Minibinder variants against a bacterial DUF2190 family protein

The target is a bacterial DUF2190 family protein: MPIHLLDKTYKIVSPNGVGAGRVVVQGPLPGECTLPAAENAPGLLGITMHSQLSEGRAVTVRKAGIAEVVAAGAIPAGAPVIAAGSSGKVKQATASPGTKLNCLGFAETTAVTDGDIIEVFISIHEHTA

The starting minibinder is: NPPAIPADPRTPAQRRRRARLLRTMQIMRDEAAKGPPDDPDNPFPDPDHRVFYARLQERLRQL

The two are predicted to dock like this:
């Protein structure tokens, strides 16, 4: 079955904007997005499709489908992913038992090291480790 | 006589993956076109975004 893409434009409210292939989260107001505040950030919106370096300007965010994203380290294909931190990179969703993980989706490809670009199937969900 | 064009060996899934990648790259080019380009082949002004686009170009060649 083909995977449909859903792209939506948000106003980026991070002071230095956002790069391409980065995770963004809900900003203070409807229609706004910002960089994650920390690892395992809640409020995930999706992955940016391009850069927007000017705060207050529009950025296209993929909310459903498969998108390219920068990894913060090694991620096995098939693994669930979370925000790695304020960089907007992704990391493998791992934590101590009982921790709620705010997952963006699942890696379609393998990341070997920080900075690798992988494809993620976007399926925003919570997982308890 | 012109040579026969070989059939596309890609599967429908591979064609969809290529189309997604091409769409991402086009979105990046359209955004870059809103200002003056520094490099007509990769018009992103930020070096980090130029690297991202170049890596997508390489992935496209592999698909």
């Amino acid at each position: 079955m083909p995977i449909h893409l859903l792209d939506k434009t948000y106003k980026i409210v991070s002071p230095n904007g956002v790069g391409a292939g980065r995770v963004v989260v809900q900003g203070p107001l409807p229609g706004e997005c910002t960089l994650p505040a920390a690892e395992n950030a809640p409020g995930l919106l999706g992955i940016t499709m391009h850069s927007q370096l000017s705060e207050g300007r529009a950025v296209t965010v993929r909310k459903a489908g498969i998108a390219e994203v920068v990894a913060a380290g090694a991620i096995p294909a098939g693994a669930p992913v979370i925000a790695a931190g304020s960089s907007g990179k992704v990391k493998q969703a791992t934590a101590s038992p009982g921790t709620k993980l705010n997952c963006l989706g699942f890696a379609e490809t393998t990341a070997v090291t920080d900075g690798d670009i992988i494809e993620v199937f976007i399926s925003i969900h919570e997982h308890t480790a | 006589n012109p040579p026969a064009i070989p059939a596309d060996p890609r599967t429908p899934a591979q064609r969809r993956r290529r189309a997604r990648l091409l769409r991402t790259m086009q979105i990046m080019r359209d955004e870059a076109a809103k200002g003056p380009p520094d490099d007509p082949d990769n018009p992103f002004p930020d070096p980090d975004h130029r690297v991202f686009y170049a890596r997508l170009q390489e992935r496209l060649r592999q698909l």

All structures and changes in binding are computed rather than measured, reflecting how each variant's predicted interface is rated.

Trial 1 makes G35Y at a binder loop glycine with no steady target contact. The variant ranks higher than the start and becomes the parent sequence. Y35 only grazes target Q52, but binder D41 gains a hydrogen bond to target S54 and a salt bridge to R57, and binder L21 meets target E68. Some helix 1 contacts are lost. Replacing a flexible glycine may help by settling the loop.

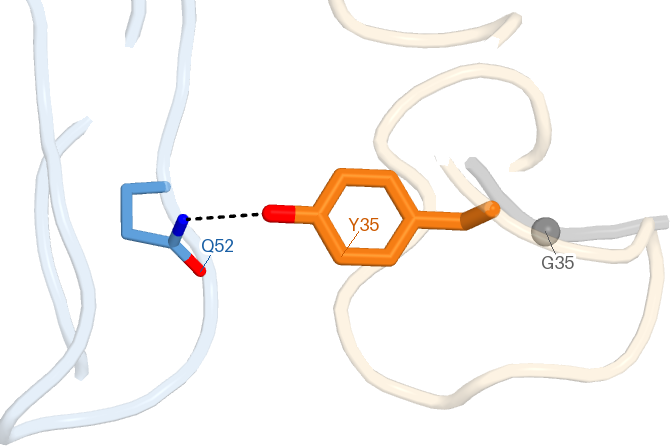
G35Y near target Q52, with the old residue gray, the new one orange and target residues blue. Here and below, any dashes link polar atoms that lie close in one sampled model; only those that persist from model to model count as bonds in the text.

Trial 2 makes F52N in helix 2, where the phenylalanine rests against target A20, G21, E68, V70 and I117. It ranks far lower, with no reliable placement of the binder. A small polar amide probably cannot cover this largely nonpolar patch.

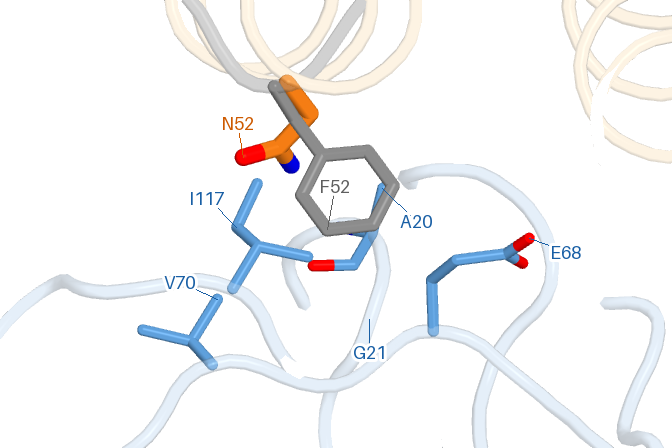
F52N laid onto the earlier pose, with target A20, G21, E68, V70 and I117.

Trial 3 makes R55K in helix 2. The arginine hydrogen-bonds to the backbone of target G115 and touches I117. Lysine ranks higher and joins the parent sequence. It keeps both contacts, and binder P43 now reaches target L53, though so small a change does not clearly explain the gain.

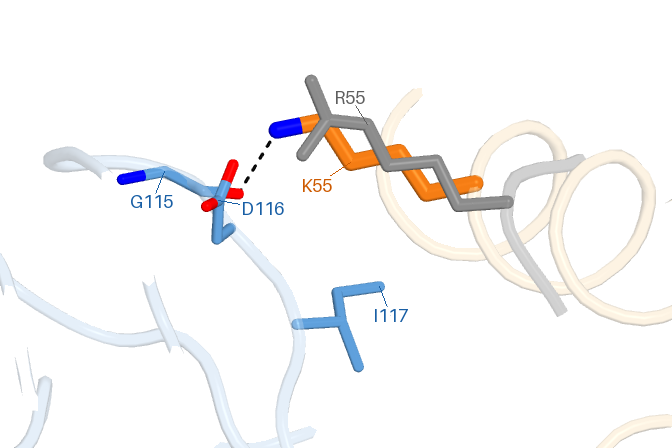
R55K with target G115, D116 and I117.

Trial 4 makes E31V in helix 1, where the glutamate lies against target H50. This mutation ranks far lower. Valine still touches H50, but binder D41 and P43 lose their packing against target R57 and L53. A beta-branched residue may strain the helix and shift the following loop.

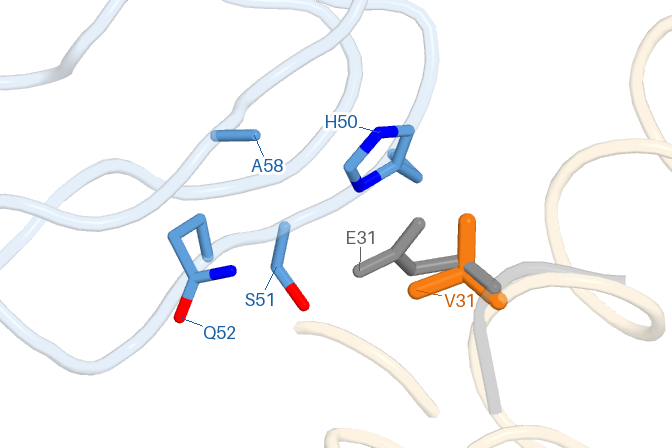
E31V with target H50, S51, Q52 and A58.

Trial 5 makes T24K in helix 1. The threonine touches target M49 and E68 and hydrogen-bonds to the latter. The variant ranks far lower, and its binding position is uncertain. Although lysine complements the charge of E68, it is probably too long for this spot.

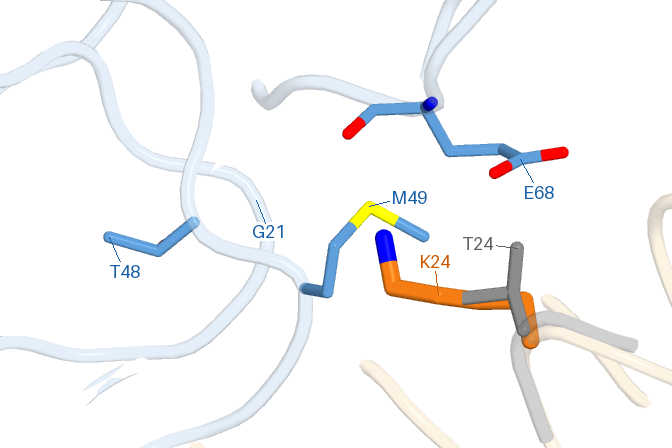
T24K with target G21, T48, M49 and E68.

Trial 6 makes R23A, removing a helix 1 arginine that touches target L5 and sits near the like charge of target R62. The ranking is about unchanged, and the parent sequence stays. Alanine has no steady contact, so lost packing and relieved repulsion may cancel.

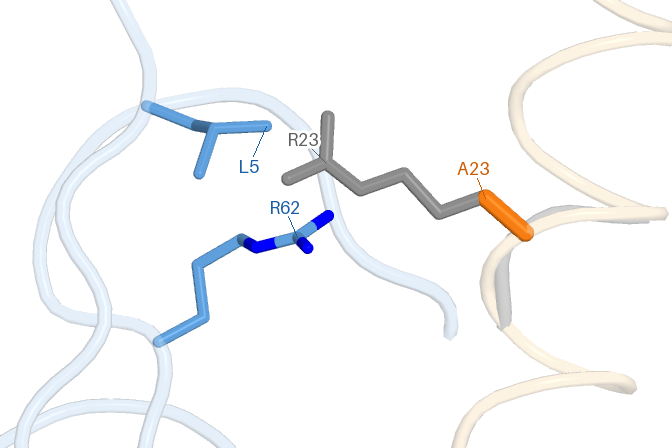
R23A with target L5 and R62.

Trial 7 combines R17L and H49N. In helix 1, R17 forms a salt bridge with target E119, and in helix 2, H49 hydrogen-bonds to target S51. The pair ranks lower. N49 still bonds to S51, including its backbone, but L17 only brushes E119, and binder R59 loses its backbone bond to target I117. The missing salt bridge could contribute, but neither mutation is tested alone.

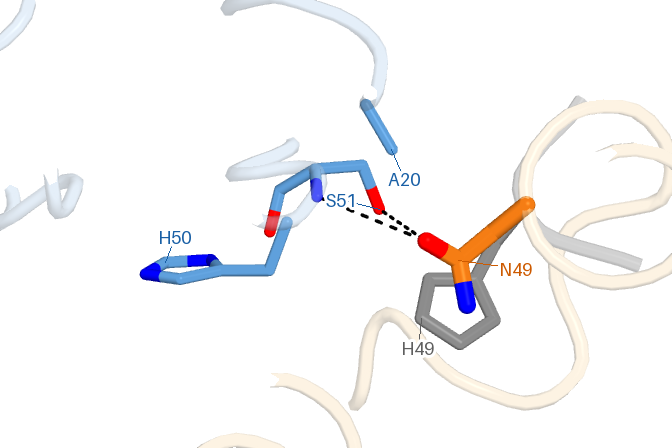
H49N with target A20, H50 and S51.

Trial 8 makes L21V in helix 1, where leucine leans on target E68. It ranks about level with the parent sequence and is not kept. The shorter valine scarcely reaches target E68 and E119, suggesting that the leucine contact adds little.

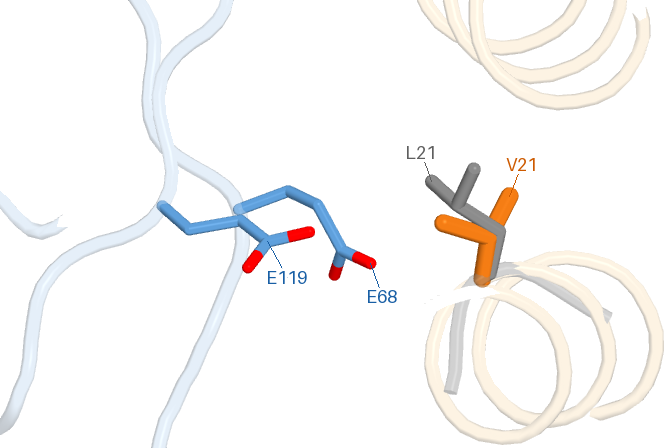
L21V with target E68 and E119.

Trial 9 pairs R20N with T24Y in helix 1. R20 touches target I66 and forms a salt bridge with E119, while T24 sits against target M49 and E68. Together they rank far lower, leaving no dependable pose. Crowding at position 24 would fit the T24K result, but losing the arginine may also matter.

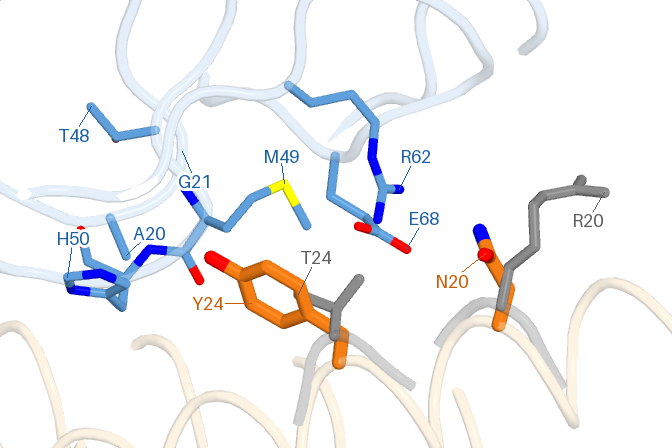
R20N and T24Y laid onto the earlier pose, with target residues including M49, R62 and E68.

Trial 10 makes Y35L and F52Y. Binder Y35 skims target Q52 and R57, and F52 covers the patch around target A20, V70 and I117. The variant ranks far lower and cannot be placed with confidence. Burying a hydroxyl on that patch may be costly, though the loop mutation could share the blame.

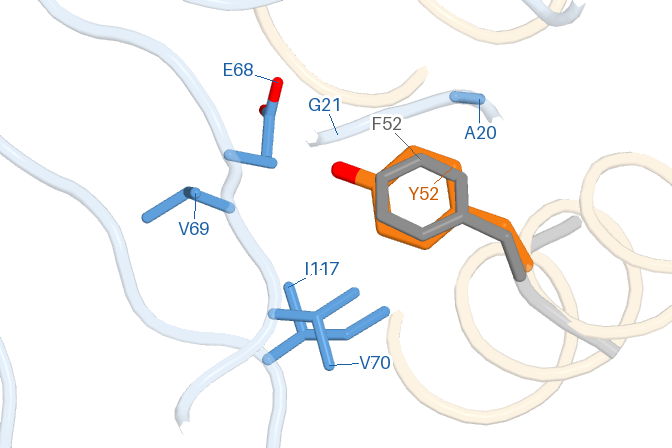
F52Y laid onto the earlier pose, with target residues including A20, G21, V70 and I117.

Trial 11 introduces N42W and L56W. The loop asparagine lightly touches target L53, and the helix 2 leucine contacts target E68 and I117. This pair ranks far lower, with no settled pose. One or both tryptophans may be too bulky.

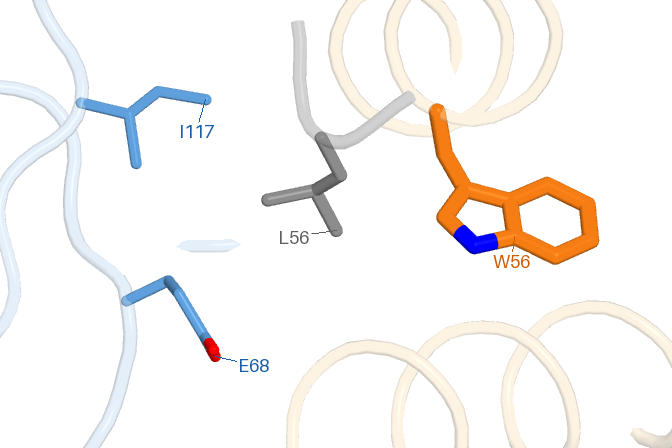
L56W laid onto the earlier pose, with target E68 and I117.

Trial 12 makes R17Q at the helix 1 arginine paired with target E119. The ranking hardly moves, and the parent sequence stays. Glutamine touches E119 without a salt bridge. That bridge therefore seems dispensable, which makes its loss a weak explanation for trial 7.

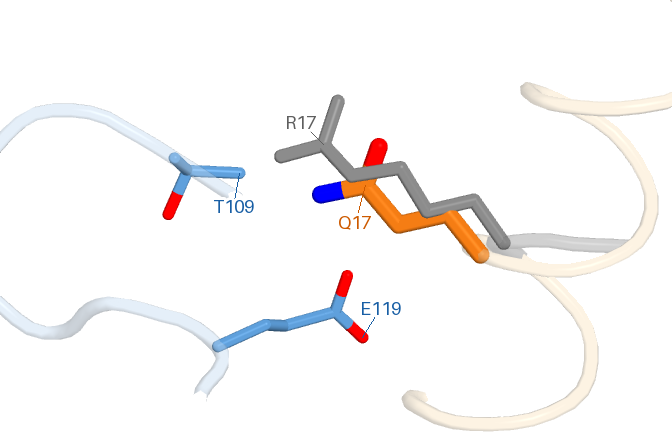
R17Q with target T109 and E119.

Trial 13 makes R23E, reversing the charge of the helix 1 residue beside target L5 and R62. It ranks about the same and is not carried forward. Glutamate forms a salt bridge with R62 but gives up L5. With positive, neutral and negative residues ranking alike, position 23 appears to contribute little.

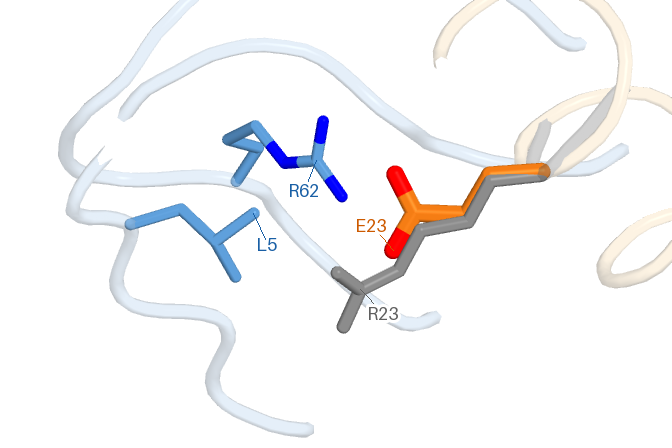
R23E with target L5 and R62.

Trial 14 combines P45S and L56Y. The loop proline has no steady target contact, and the helix 2 leucine touches target E68 and I117. The variant ranks higher, and both mutations enter the parent sequence. S45 also lacks a steady contact, and Y56 touches only E68. Binder R20 and R23 gain salt bridges to target E68 and D7, while binder T24 loses its contacts with target M49 and E68. The gain could come from this rearrangement or from a more relaxed loop.

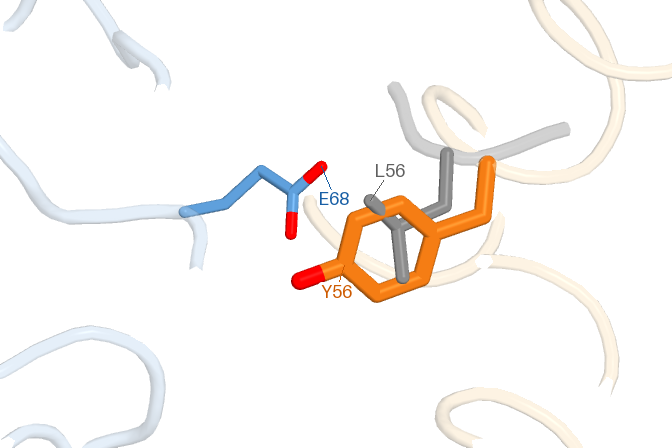
L56Y with target E68, the old binder laid onto the new pose.

Trial 15 makes R20T in helix 1. Here the arginine touches target L5 and I66, lies near R62, and forms salt bridges with E68 and E119. Threonine ranks lower. Only the L5 contact survives, so the length and positive charge of arginine probably suit this acidic site.

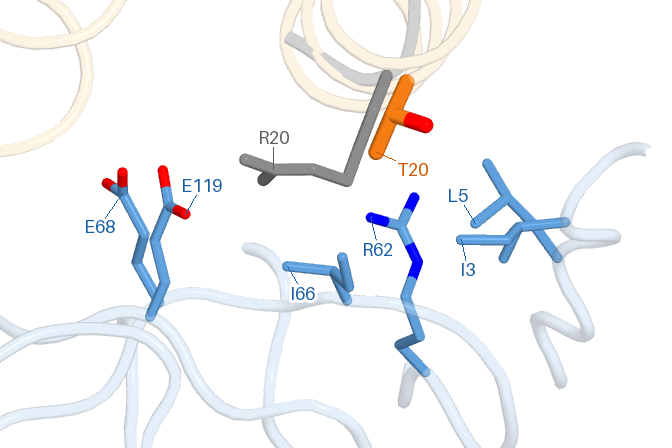
R20T with target residues including L5, I66, E68 and E119.

Trial 16 makes Y56L, reverting the helix 2 tyrosine that rests on target E68. There is no clear change in rank, so the parent sequence retains Y56. Leucine regains target I117 and binder T24 recovers its contacts, while the salt bridges gained in trial 14 disappear. Since S45 remains, P45S is the likelier source of that earlier gain, perhaps through loop shape.

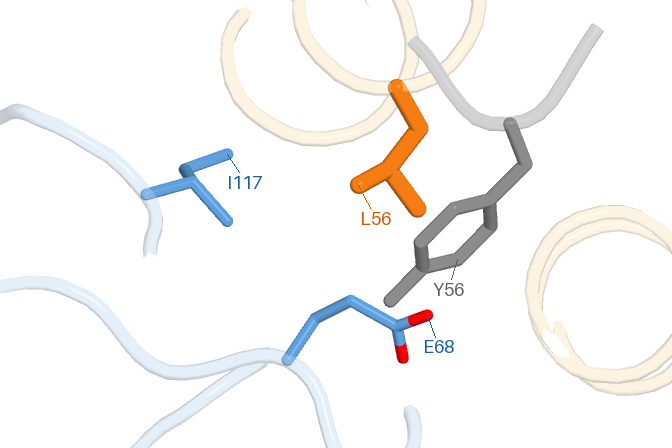
Y56L with target E68 and I117.

Trial 17 makes D46E and D48L. In the loop, D46 hydrogen-bonds to target S51 and touches L53, while D48 in helix 2 just reaches target R22. The combination ranks far lower and yields no trustworthy pose. A longer acid may spoil the fit at S51, or losing D48 may unsettle the start of the helix.

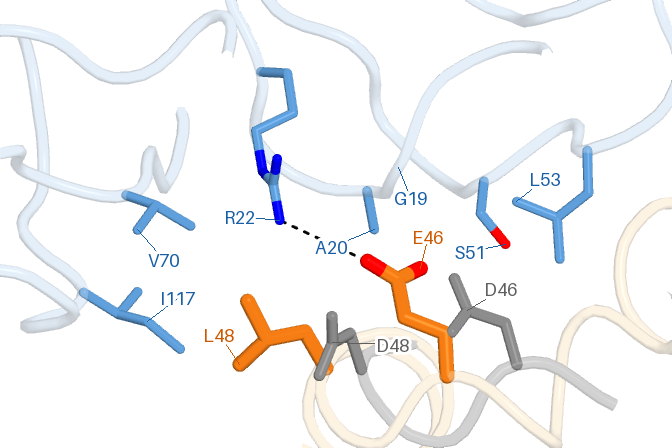
D46E and D48L with target residues including R22, S51 and L53.

Trial 18 pairs Y56L with R59Q in helix 2. Y56 touches target E68, and R59 forms salt bridges with target E68 and E119. This variant ranks higher and becomes the parent sequence. L56 contacts target E68 and I117, Q59 hydrogen-bonds to the I117 backbone, and binder R17, L21 and T24 regain packing. Because Y56L alone made little difference, R59Q probably supplies the gain. Its shorter amide may fit the target strand more comfortably, although arginine makes the same backbone bond in the starting design.

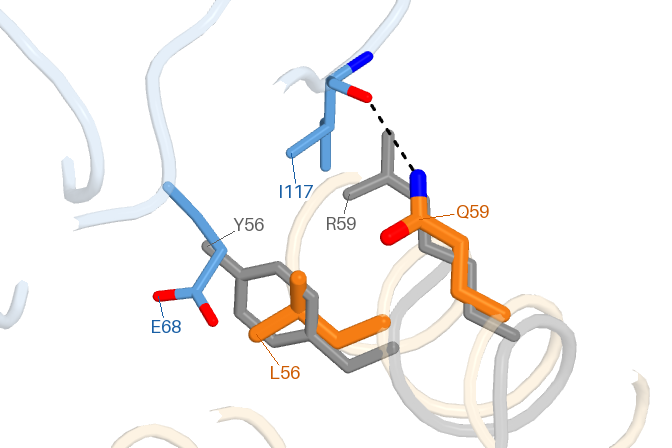
Y56L and R59Q with target E68 and I117, the old binder laid onto the new pose.

Trial 19 makes R17Y and M28Y in helix 1, where R17 pairs with target E119 and M28 lies against target H50. The variant ranks far lower, with no convincing placement. Since glutamine is tolerated at position 17, ring bulk at either site seems a likelier cause than lost charge.

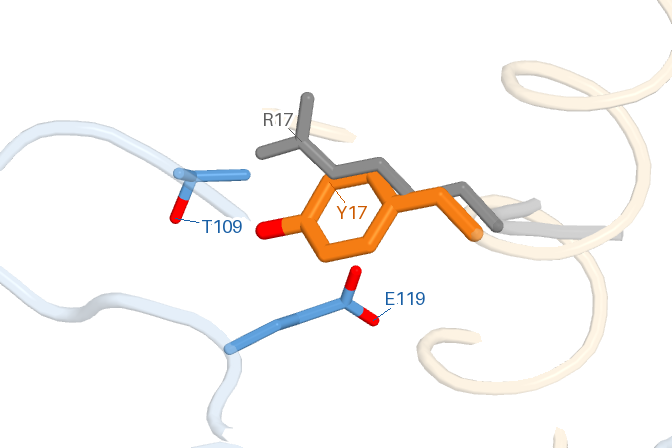
R17Y laid onto the earlier pose, with target T109 and E119.

The best design overall comes from trial 18 and carries G35Y, P45S, R55K and R59Q. It ranks far higher than the start, and its interface is predicted with confidence. Its sequence is: NPPAIPADPRTPAQRRRRARLLRTMQIMRDEAAKYPPDDPDNPFSDPDHRVFYAKLQEQLRQL

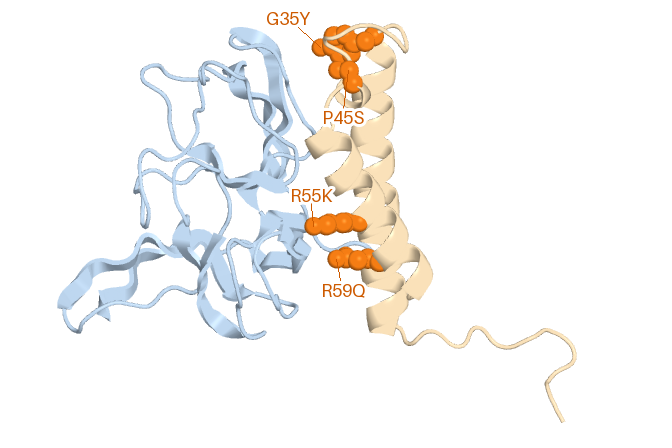
The final complex, with the target pale blue, the binder pale orange and side chains that differ from the start as orange spheres.

Against this target, the predictions favor a helix 2 that lays phenylalanine 52 over target A20, G21, V70 and I117, with leucine beside it at 56, where tyrosine is also tolerated. They prefer lysine at 55 and glutamine at 59, which bond to the backbone of target G115 and I117, while binder H49 holds target S51. On helix 1, they favor a small threonine at 24 against target M49 and E68, a long, positive arginine at 20 toward target E119, and glutamate over valine at 31 beside target H50. In the binder loop, Y35 and probably S45 seem to help indirectly, while D41 meets target S54 and R57 and D46 meets target L53.

The predictions leave room for glutamine at binder position 17, valine at 21, and alanine or glutamate at 23, so an added salt bridge is no guarantee of a higher rank. They disfavor asparagine at 52, lysine at 24, valine at 31 and threonine at 20. Tyrosine at 17, 24, 28 or 52 and tryptophan at 42 or 56 also look risky, as do R17L, Y35L, D46E, D48L and H49N, though each is seen only alongside a second mutation.